Biochemist: The target is the toxin RelE from Desulfobacterales: MKNRWHIVYCDEQMDPCPVTEFIDGCDQKHQVKIIRFLSLLEEMGPTLPRPYADLLRDGIHELRIKLSGDQVRMLYFFCFRKFIVFYVAFVKNTRKVPEKFIDRVKRYRSHFLYNVTPEALEDLVNGVL

The starting design is an 80-residue minibinder: EELPISFSAYRGARRAVRRRRSGDDEEARAALRAALSAFREIQRRIRSGEYDLSEEERAVVERFLAELEAWERRLRRRRR

Folding the sequences together gives this model.
């Protein structure tokens, strides 16, 4: 059984891509920490527990990362049994993740699933595997 | 202190390796060189004490270096 998940970012479908723009704006040390958490998510997938990740609603998940006191959230969804798709990241400064971010990811998910096939995603990761 | 972004280089390398089936090995090799350079610089900064990274974070850097080197070896073995 394969247990490895593969992360895909929105920059395959759009420019600008909010999540990659957020990460690219971080300093190098913060980027290493973000990459560490992304790697953990790739290894564990849906089983990544609190406090690292949580389900928000409607299949939209959050990855939780603390960067120098900032509570960063990166929102993603699973698809095709082996892919994790990221759309947006932000600094959480309210008690709850704002509904607007969840709704944006849901709209992107609909667009993504309409335009992207499992075969296209497999080609995306063939060189990595 | 104002060094290249390692995430951008990492992402570029992944994209380029993905596109190897379209026959553009030169783009893949260039992206891998950039990613390797970025992560080797992070490794140098860890060794100098410039970065205060946990053992887990250091291990991620080493793992990514190993993955990038494996991708480079795979591209070297390919023939057009």
């Amino acid at each position: 059984m394969k247990n490895r998940w593969h992360i895909v970012y929105c920059d395959e479908q759009m420019d600008p891509c909010p999540v990659t723009e957020f990460i690219d704006g971080c300093d190098q040390k913060h980027q290493v920490k973000i990459i560490r958490f992304l790697s953990l998510l790739e290894e564990m997938g849906p089983t990544l527990p609190r406090p690292y990740a949580d389900l928000l609603r409607d299949g939209i998940h959050e990855l939780r990362i603390k960067l120098s006191g900032d509570q960063v959230r990166m929102l993603y969804f699973f698809c095709f049994r082996k892919f994790i798709v990221f759309y947006v990241a932000f600094v959480k400064n309210t008690r709850k993740v704002p509904e607007k971010f969840i709704d944006r990811v849901k709209r992107y998910r609909s667009h993504f699933l309409y335009n992207v096939t499992p075969e296209a995603l497999e080609d995306l990761v063939n060189g990595v595997l | 202190e104002e060094l290249p972004i390692s995430f951008s280089a990492y992402r570029g390398a992944r994209r380029a390796v993905r596109r190897r089936r379209s026959g553009d090995d030169e783009e893949a090799r260039a992206a891998l060189r950039a990613a390797l350079s970025a992560f080797r610089e992070i490794q140098r900064r860890i060794r100098s004490g410039e970065y205060d990274l946990s053992e887990e974070e250091r291990a991620v850097v080493e793992r990514f270096l190993a993955e990038l080197e494996a991708w480079e070896r795979r591209l070297r073995r390919r023939r057009r």

Where is the site?

Structural biologist: It is mostly helical, centered on the target's stretch from Gln28 to Glu43, where nonpolar Val32, Ile35 and Leu38 lie among polar side chains. It extends to Tyr9, Asp11, Glu12, Thr20, Ile23, Asp24 and the C-terminal tail. Every structure and binding outcome here is computed, and none is measured. The starting binder cannot be placed reliably on the target, and it is our initial template, the best design so far, against which mutations are compared.

Biochemist: What happens with I5V in the N-terminal loop and W71F in helix 3?

Structural biologist: The design is predicted to bind worse. Both side chains shrink while staying hydrophobic, but placement is uncertain before and after, so contacts offer no explanation.

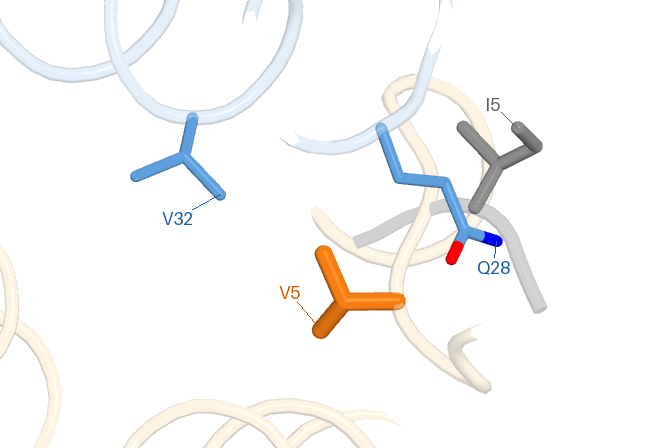
I5V near target Gln28 and Val32, with the old binder laid onto the new pose; the old side chain is gray, the new one orange and target residues blue. Throughout, dashed lines are the polar contacts of just the one model drawn; the text goes by what most predictions agree on, which may be fewer bonds.

Biochemist: And V60I, in helix 3?

Structural biologist: Predicted affinity decreases. The mutation adds one carbon, and with the pose still unsettled, the reason is unclear. We keep the starting template.

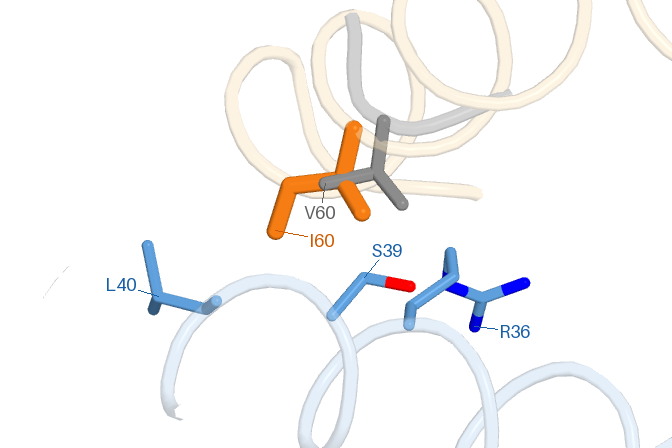
V60I near target Arg36, Ser39 and Leu40, with the old binder laid onto the new pose.

Biochemist: How about I5N in the loop, with S6V and R18A in helix 1?

Structural biologist: That is a large predicted gain, and it becomes the template. A defined pose emerges. Binder Asn5 hydrogen-bonds to target Asp24 and Gln31, which an isoleucine side chain cannot do. Binder Val6 rests against target Gln28, Gln31 and Val32, with backbone hydrogen bonds to both glutamines, while binder Ala18 grazes target Leu124. A polar anchor beside a compact hydrophobic residue plausibly suits this mixed surface, but no mutation can be credited alone.

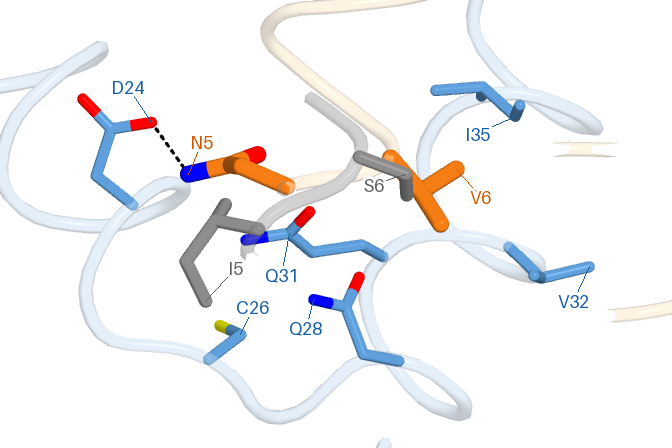
S6V and I5N with target Asp24, Gln28, Gln31, Val32 and Ile35.

Biochemist: What does V61M do in helix 3?

Structural biologist: It is expected to hurt. The longer methionine leans on target Val32, which the valine only brushed. However, binder Tyr10 loses target Leu38, and target Ile35 trades binder Val60 for Val6. The extra bulk may unsettle the surrounding fit.

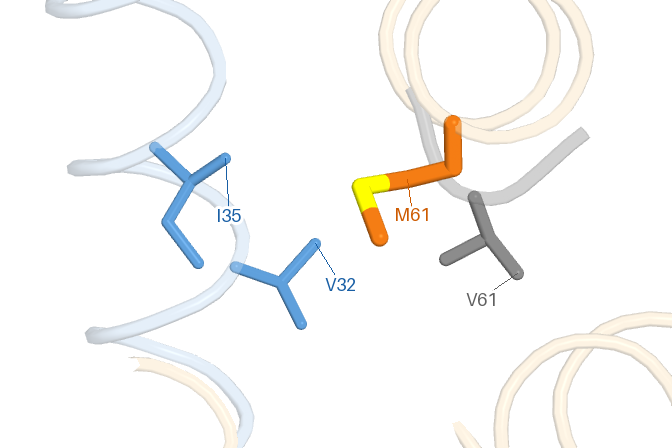
V61M with target Val32 and Ile35.

Biochemist: Suppose helix 1 carries V6H.

Structural biologist: Predicted binding is essentially unchanged, so valine stays. Histidine still touches target Gln28 and Val32 and keeps the backbone hydrogen bond to Gln31, though not the one to Gln28. Binder Arg45 now hydrogen-bonds to that Gln28, while binder Val60 and Phe64 leave target Ile35. These shifts may cancel.

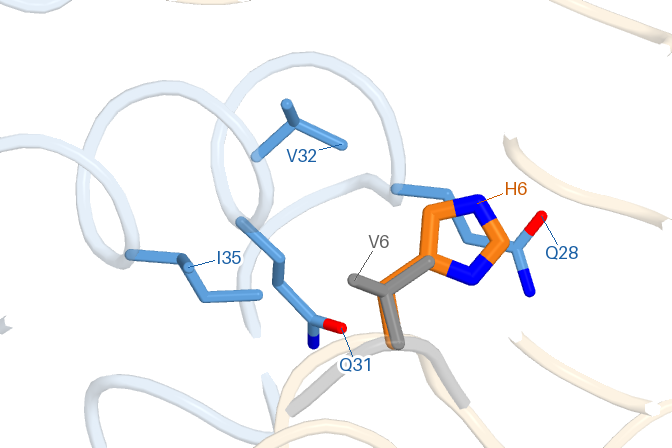
V6H with target Gln28, Gln31, Val32 and Ile35.

Biochemist: And V6L together with E56F in helix 3?

Structural biologist: The pair is predicted to diminish binding. Binder Leu6 reaches target Ile35 but gives up target Gln28. Binder Phe56 lies against target Arg36, where glutamate formed a salt bridge. Losing either the glutamine contact or the charge pair could be responsible.

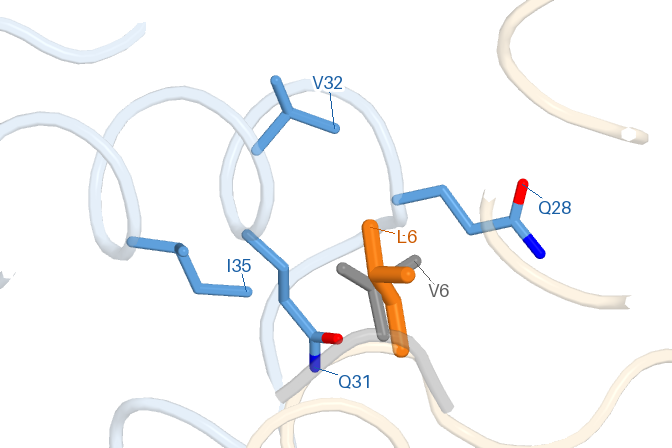
V6L with target Gln28, Gln31, Val32 and Ile35.

Biochemist: What about L53I, in the loop before helix 3?

Structural biologist: It makes no real difference to predicted affinity, and the template stands. Either isomer sits against target Lys29, whose long carbon chain can accommodate a nonpolar neighbor. Binder Glu56 loses its salt bridge to target Arg36, at no evident net cost.

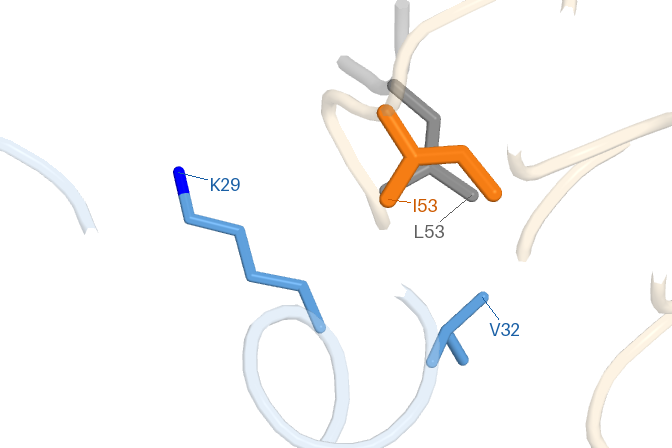
L53I with target Lys29 and Val32.

Biochemist: How does E57D in helix 3 fare?

Structural biologist: It is predicted to boost binding and is carried forward. Glutamate only skimmed target Val32 and Lys33. Aspartate nestles against both and forms a salt bridge with target Arg36, taking over from binder Glu56. The charge is the same, so the shorter side chain probably positions it better, outweighing lost contacts with target Leu38 and Ile35.

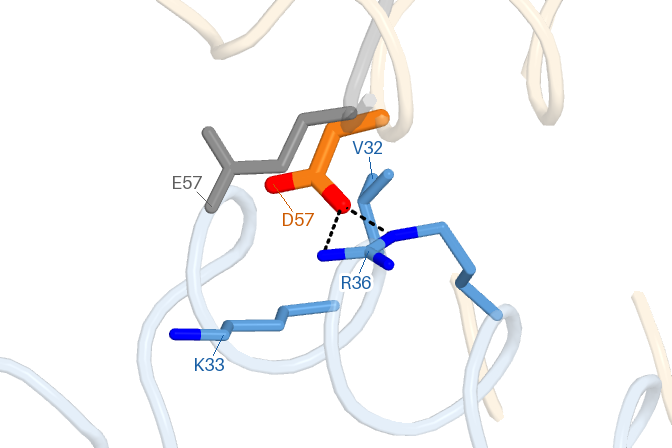
E57D with target Val32, Lys33 and Arg36.

Biochemist: Take F7I and A18L in helix 1, plus F64Q in helix 3.

Structural biologist: Predicted affinity decreases sharply. Binder Phe7 spanned target Tyr9, Thr20, Ile23 and Gln31. Isoleucine reaches Ile34 and Ile35 there, but loses Tyr9, Thr20 and the backbone hydrogen bond to Gln31. Binder Leu18 meets target Val128, abandoning the alanine's contact with Leu124 and backbone bond with Asn126. Binder Gln64 actually adds contacts, with target Ile35 and Ser39. Losing the ring at position 7 is one suspect, though the effects are entangled.

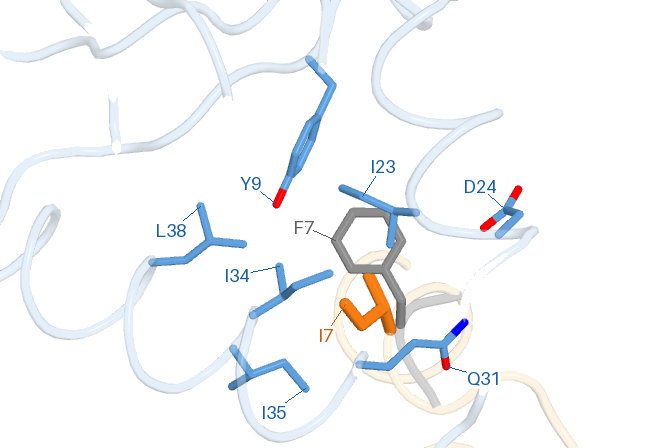
F7I with target Tyr9, Ile23, Gln31, Ile34 and Ile35.

Biochemist: What does L53I do now that the template has Asp57?

Structural biologist: This time it is predicted to bind worse. Isoleucine shifts from target Lys29 to Val32, while binder Tyr51 loses that lysine and binder Asp57 loses that valine. It may be crowding the aspartate, which would explain why the same mutation was tolerated earlier.

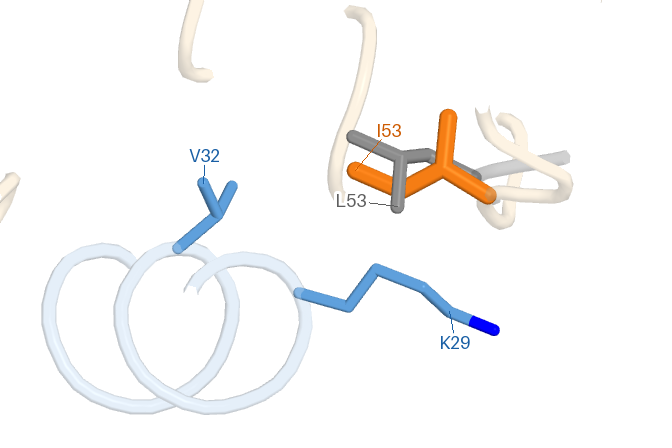
L53I with target Lys29 and Val32.

Biochemist: And F7N on its own?

Structural biologist: That is a predicted loss. Asparagine hydrogen-bonds to target Tyr9, touches Ile23 and Ile35, and keeps the backbone bond to Gln31. But its packing against target Thr20 and Gln31 is gone, and binder Tyr10 leaves target Ile35. A small amide probably cannot replace a broad ring in this partly hydrophobic patch.

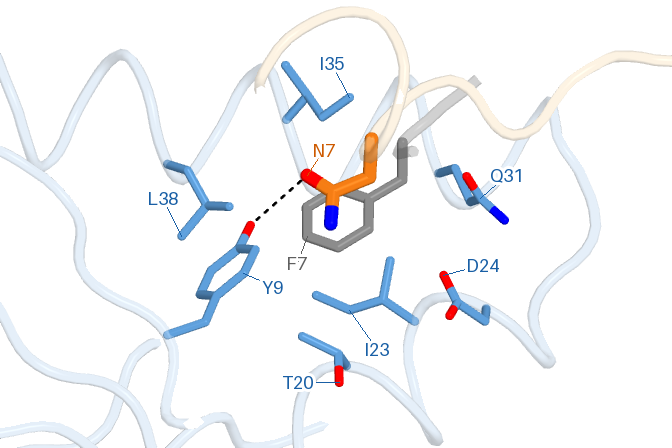
F7N with target Tyr9, Thr20, Ile23, Gln31 and Ile35.

Biochemist: What comes of combining V6I, L53Y and E56Q?

Structural biologist: Together they are expected to hurt. Binder Ile6 preserves the contacts with target Gln28 and Gln31, and binder Gln56 still touches target Arg36, though without a negative charge. Binder Tyr53 covers target Lys29 and Val32, as binder Tyr51 loses the lysine. Such modest changes identify no clear cause.

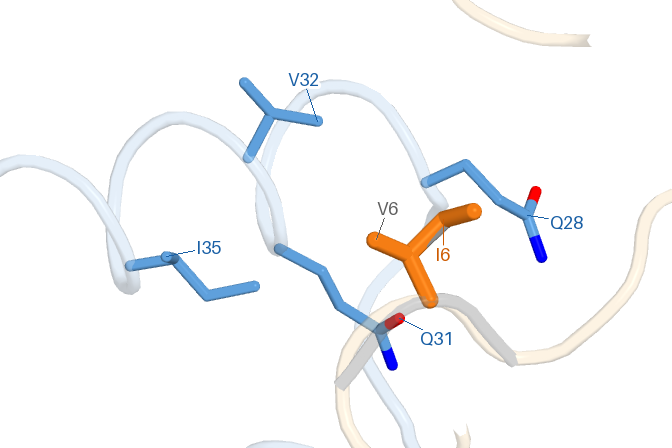
V6I with target Gln28, Gln31, Val32 and Ile35.

Biochemist: How about P4G in the loop, with Y10L and A18T in helix 1?

Structural biologist: The design is predicted to bind far worse, and its placement becomes unreliable. In the template, binder Pro4 makes a backbone hydrogen bond to target Gln28, binder Tyr10 touches target Ile35, and binder Ala18 lies against the target's tail. Glycine could loosen the loop, and branched threonine suits a helix less well than alanine, but this design cannot separate the three.

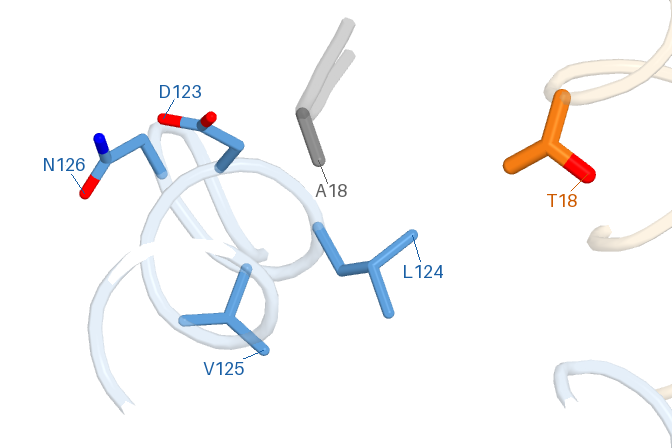
A18T near target Asp123, Leu124, Val125 and Asn126, with the variant laid onto the earlier design's pose.

Biochemist: And L3P in the loop, with R15Q in helix 1?

Structural biologist: Predicted affinity increases, giving a new template. The contacts explain little. Binder Pro3 does not hold on to target Gln28 as leucine did. Binder Gln15 merely grazes target Leu124, where arginine grazed Asp11 and Glu12. Proline might stiffen the loop, but either mutation could be responsible.

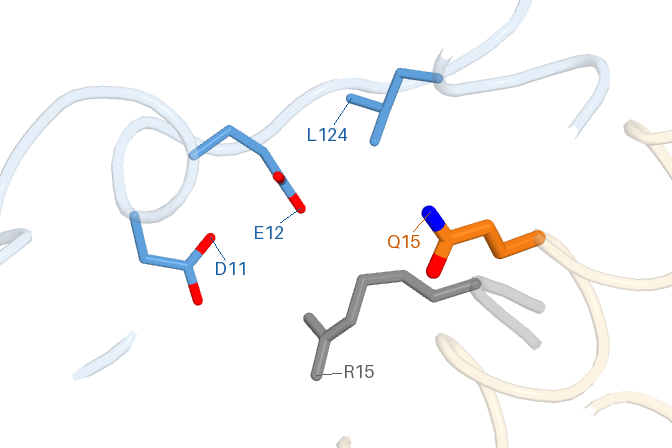
R15Q with target Asp11, Glu12 and Leu124.

Biochemist: What if F7N comes with R11H in helix 1 and V60E in helix 3?

Structural biologist: The result is a large predicted loss. Binder Asn7 again hydrogen-bonds to target Tyr9 but covers less than phenylalanine. Binder His11 stays against that tyrosine while losing arginine's salt bridge to target Asp11. Binder Glu60 touches target Arg36, as valine did, without forming a salt bridge. F7N was already unfavorable alone, and the other mutations may add to the cost.

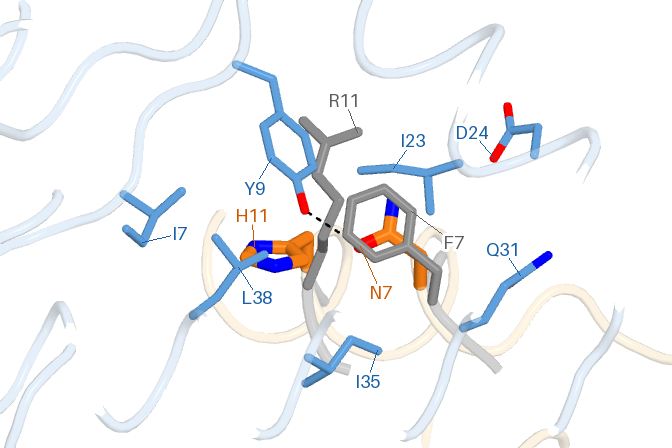
F7N and R11H with target Tyr9, Ile23, Gln31 and Ile35.

Biochemist: What about R45S in helix 2, together with L53E?

Structural biologist: They are predicted to diminish binding. Binder Ser45 gives up arginine's faint touch on target Gln28. Binder Glu53 might seem a natural partner for target Lys29, yet it makes no lasting contact. That suggests leucine's nonpolar fit is more useful than an opposite charge, although L53E is not isolated here.

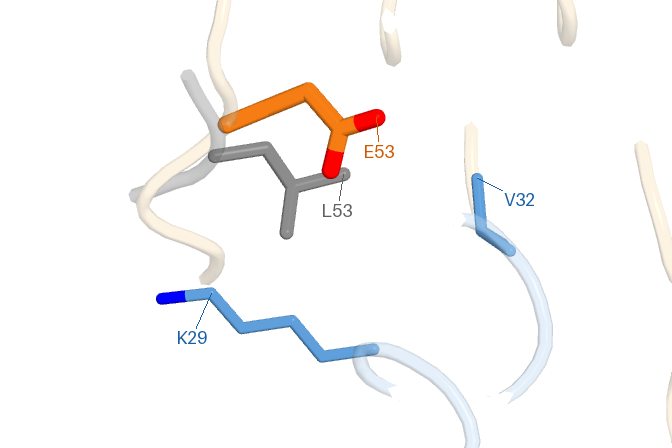
L53E with target Lys29 and Val32.

Biochemist: And Y10L by itself?

Structural biologist: It is predicted to bind better and joins the template. Leucine keeps the contact with target Ile35 while giving up tyrosine's hydrogen bond to target Glu42. Binder Asn5 and Val6 gain contacts with target Gln31, and binder Arg14 reaches target Leu129, so the smaller side chain may let helix 1 settle better. The earlier predicted loss involving Y10L therefore probably reflects P4G, A18T or the combination.

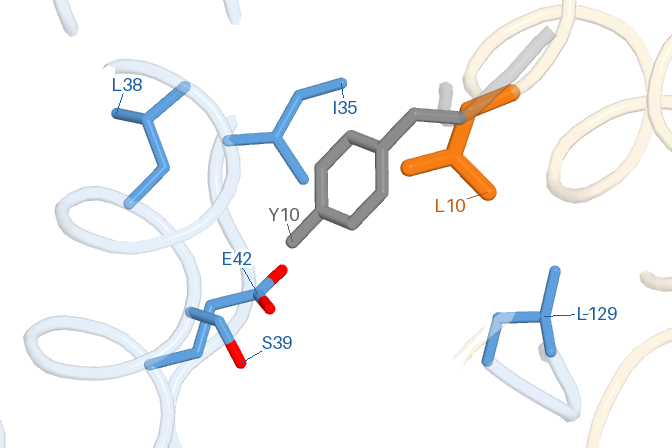
Y10L with target Ile35, Leu38, Ser39, Glu42 and Leu129.

Biochemist: What does E67M do in helix 3?

Structural biologist: Predicted affinity stays about level, so we retain glutamate. Methionine settles against target Leu129, previously only brushed, and binder Leu68 joins it. Meanwhile, binder Arg63 loses its salt bridge to target Glu43, perhaps offsetting the hydrophobic gain.

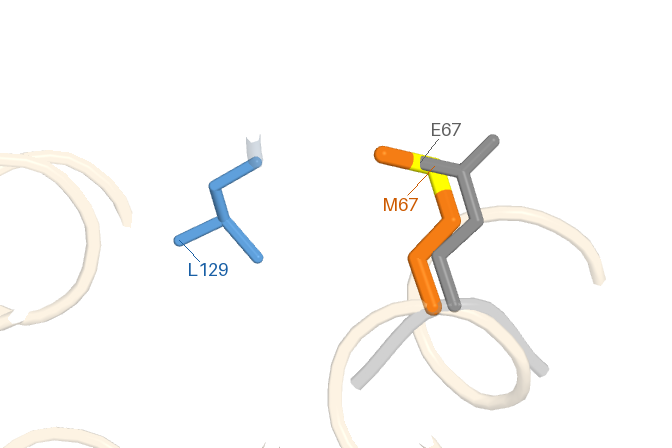
E67M with target Leu129.

Biochemist: Which design comes out best overall?

Structural biologist: The one carrying L3P, I5N, S6V, Y10L, R15Q, R18A and E57D. It is predicted to bind far better than the start, with a confidently modelled interface: EEPPNVFSALRGARQAVARRRSGDDEEARAALRAALSAFREIQRRIRSGEYDLSEEDRAVVERFLAELEAWERRLRRRRR

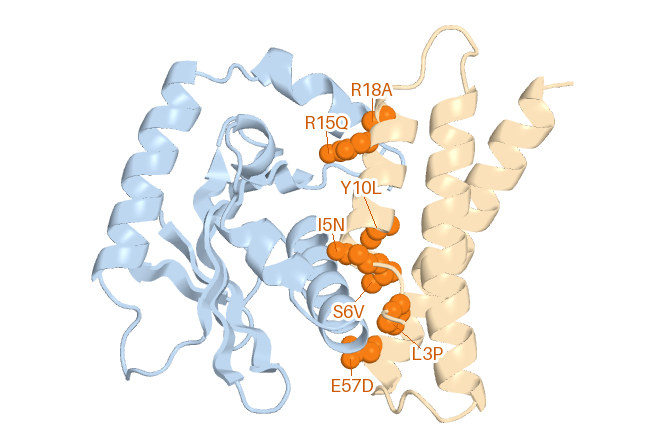
The whole final complex, with the target pale blue, the binder pale orange and side chains that differ from the start as orange spheres.

Biochemist: So what does this target want from a binder?

Structural biologist: The predictions favor a polar anchor next to well-fitted hydrophobic residues. Binder Asn5 hydrogen-bonds to target Asp24 and Gln31, while the backbone at binder positions 4, 6 and 7 engages target Gln28 or Gln31. Valine suits position 6, though histidine is tolerated. Position 7 favors phenylalanine across target Tyr9, Thr20 and Ile23, and position 10 favors leucine over tyrosine against target Ile35.

Charge pairs surround this core. The best supported is binder Asp57 with target Arg36, where the shorter acid is preferred. In the final model, binder Arg11, Arg14 and Arg63 also pair with target Asp11, Glu42 and Glu43, respectively. Binder Leu53 lies against target Lys29, Val61 against target Val32, and Phe64 against target Ile35.

The predictions argue against asparagine at binder position 7, methionine at 61, and isoleucine at 53 once Asp57 is present. More tentatively, since those mutations came in groups, they favor keeping binder Pro4, Arg11 and a small Ala18. An added contact or hydrogen bond is no guarantee of a predicted gain when neighboring contacts are lost in exchange.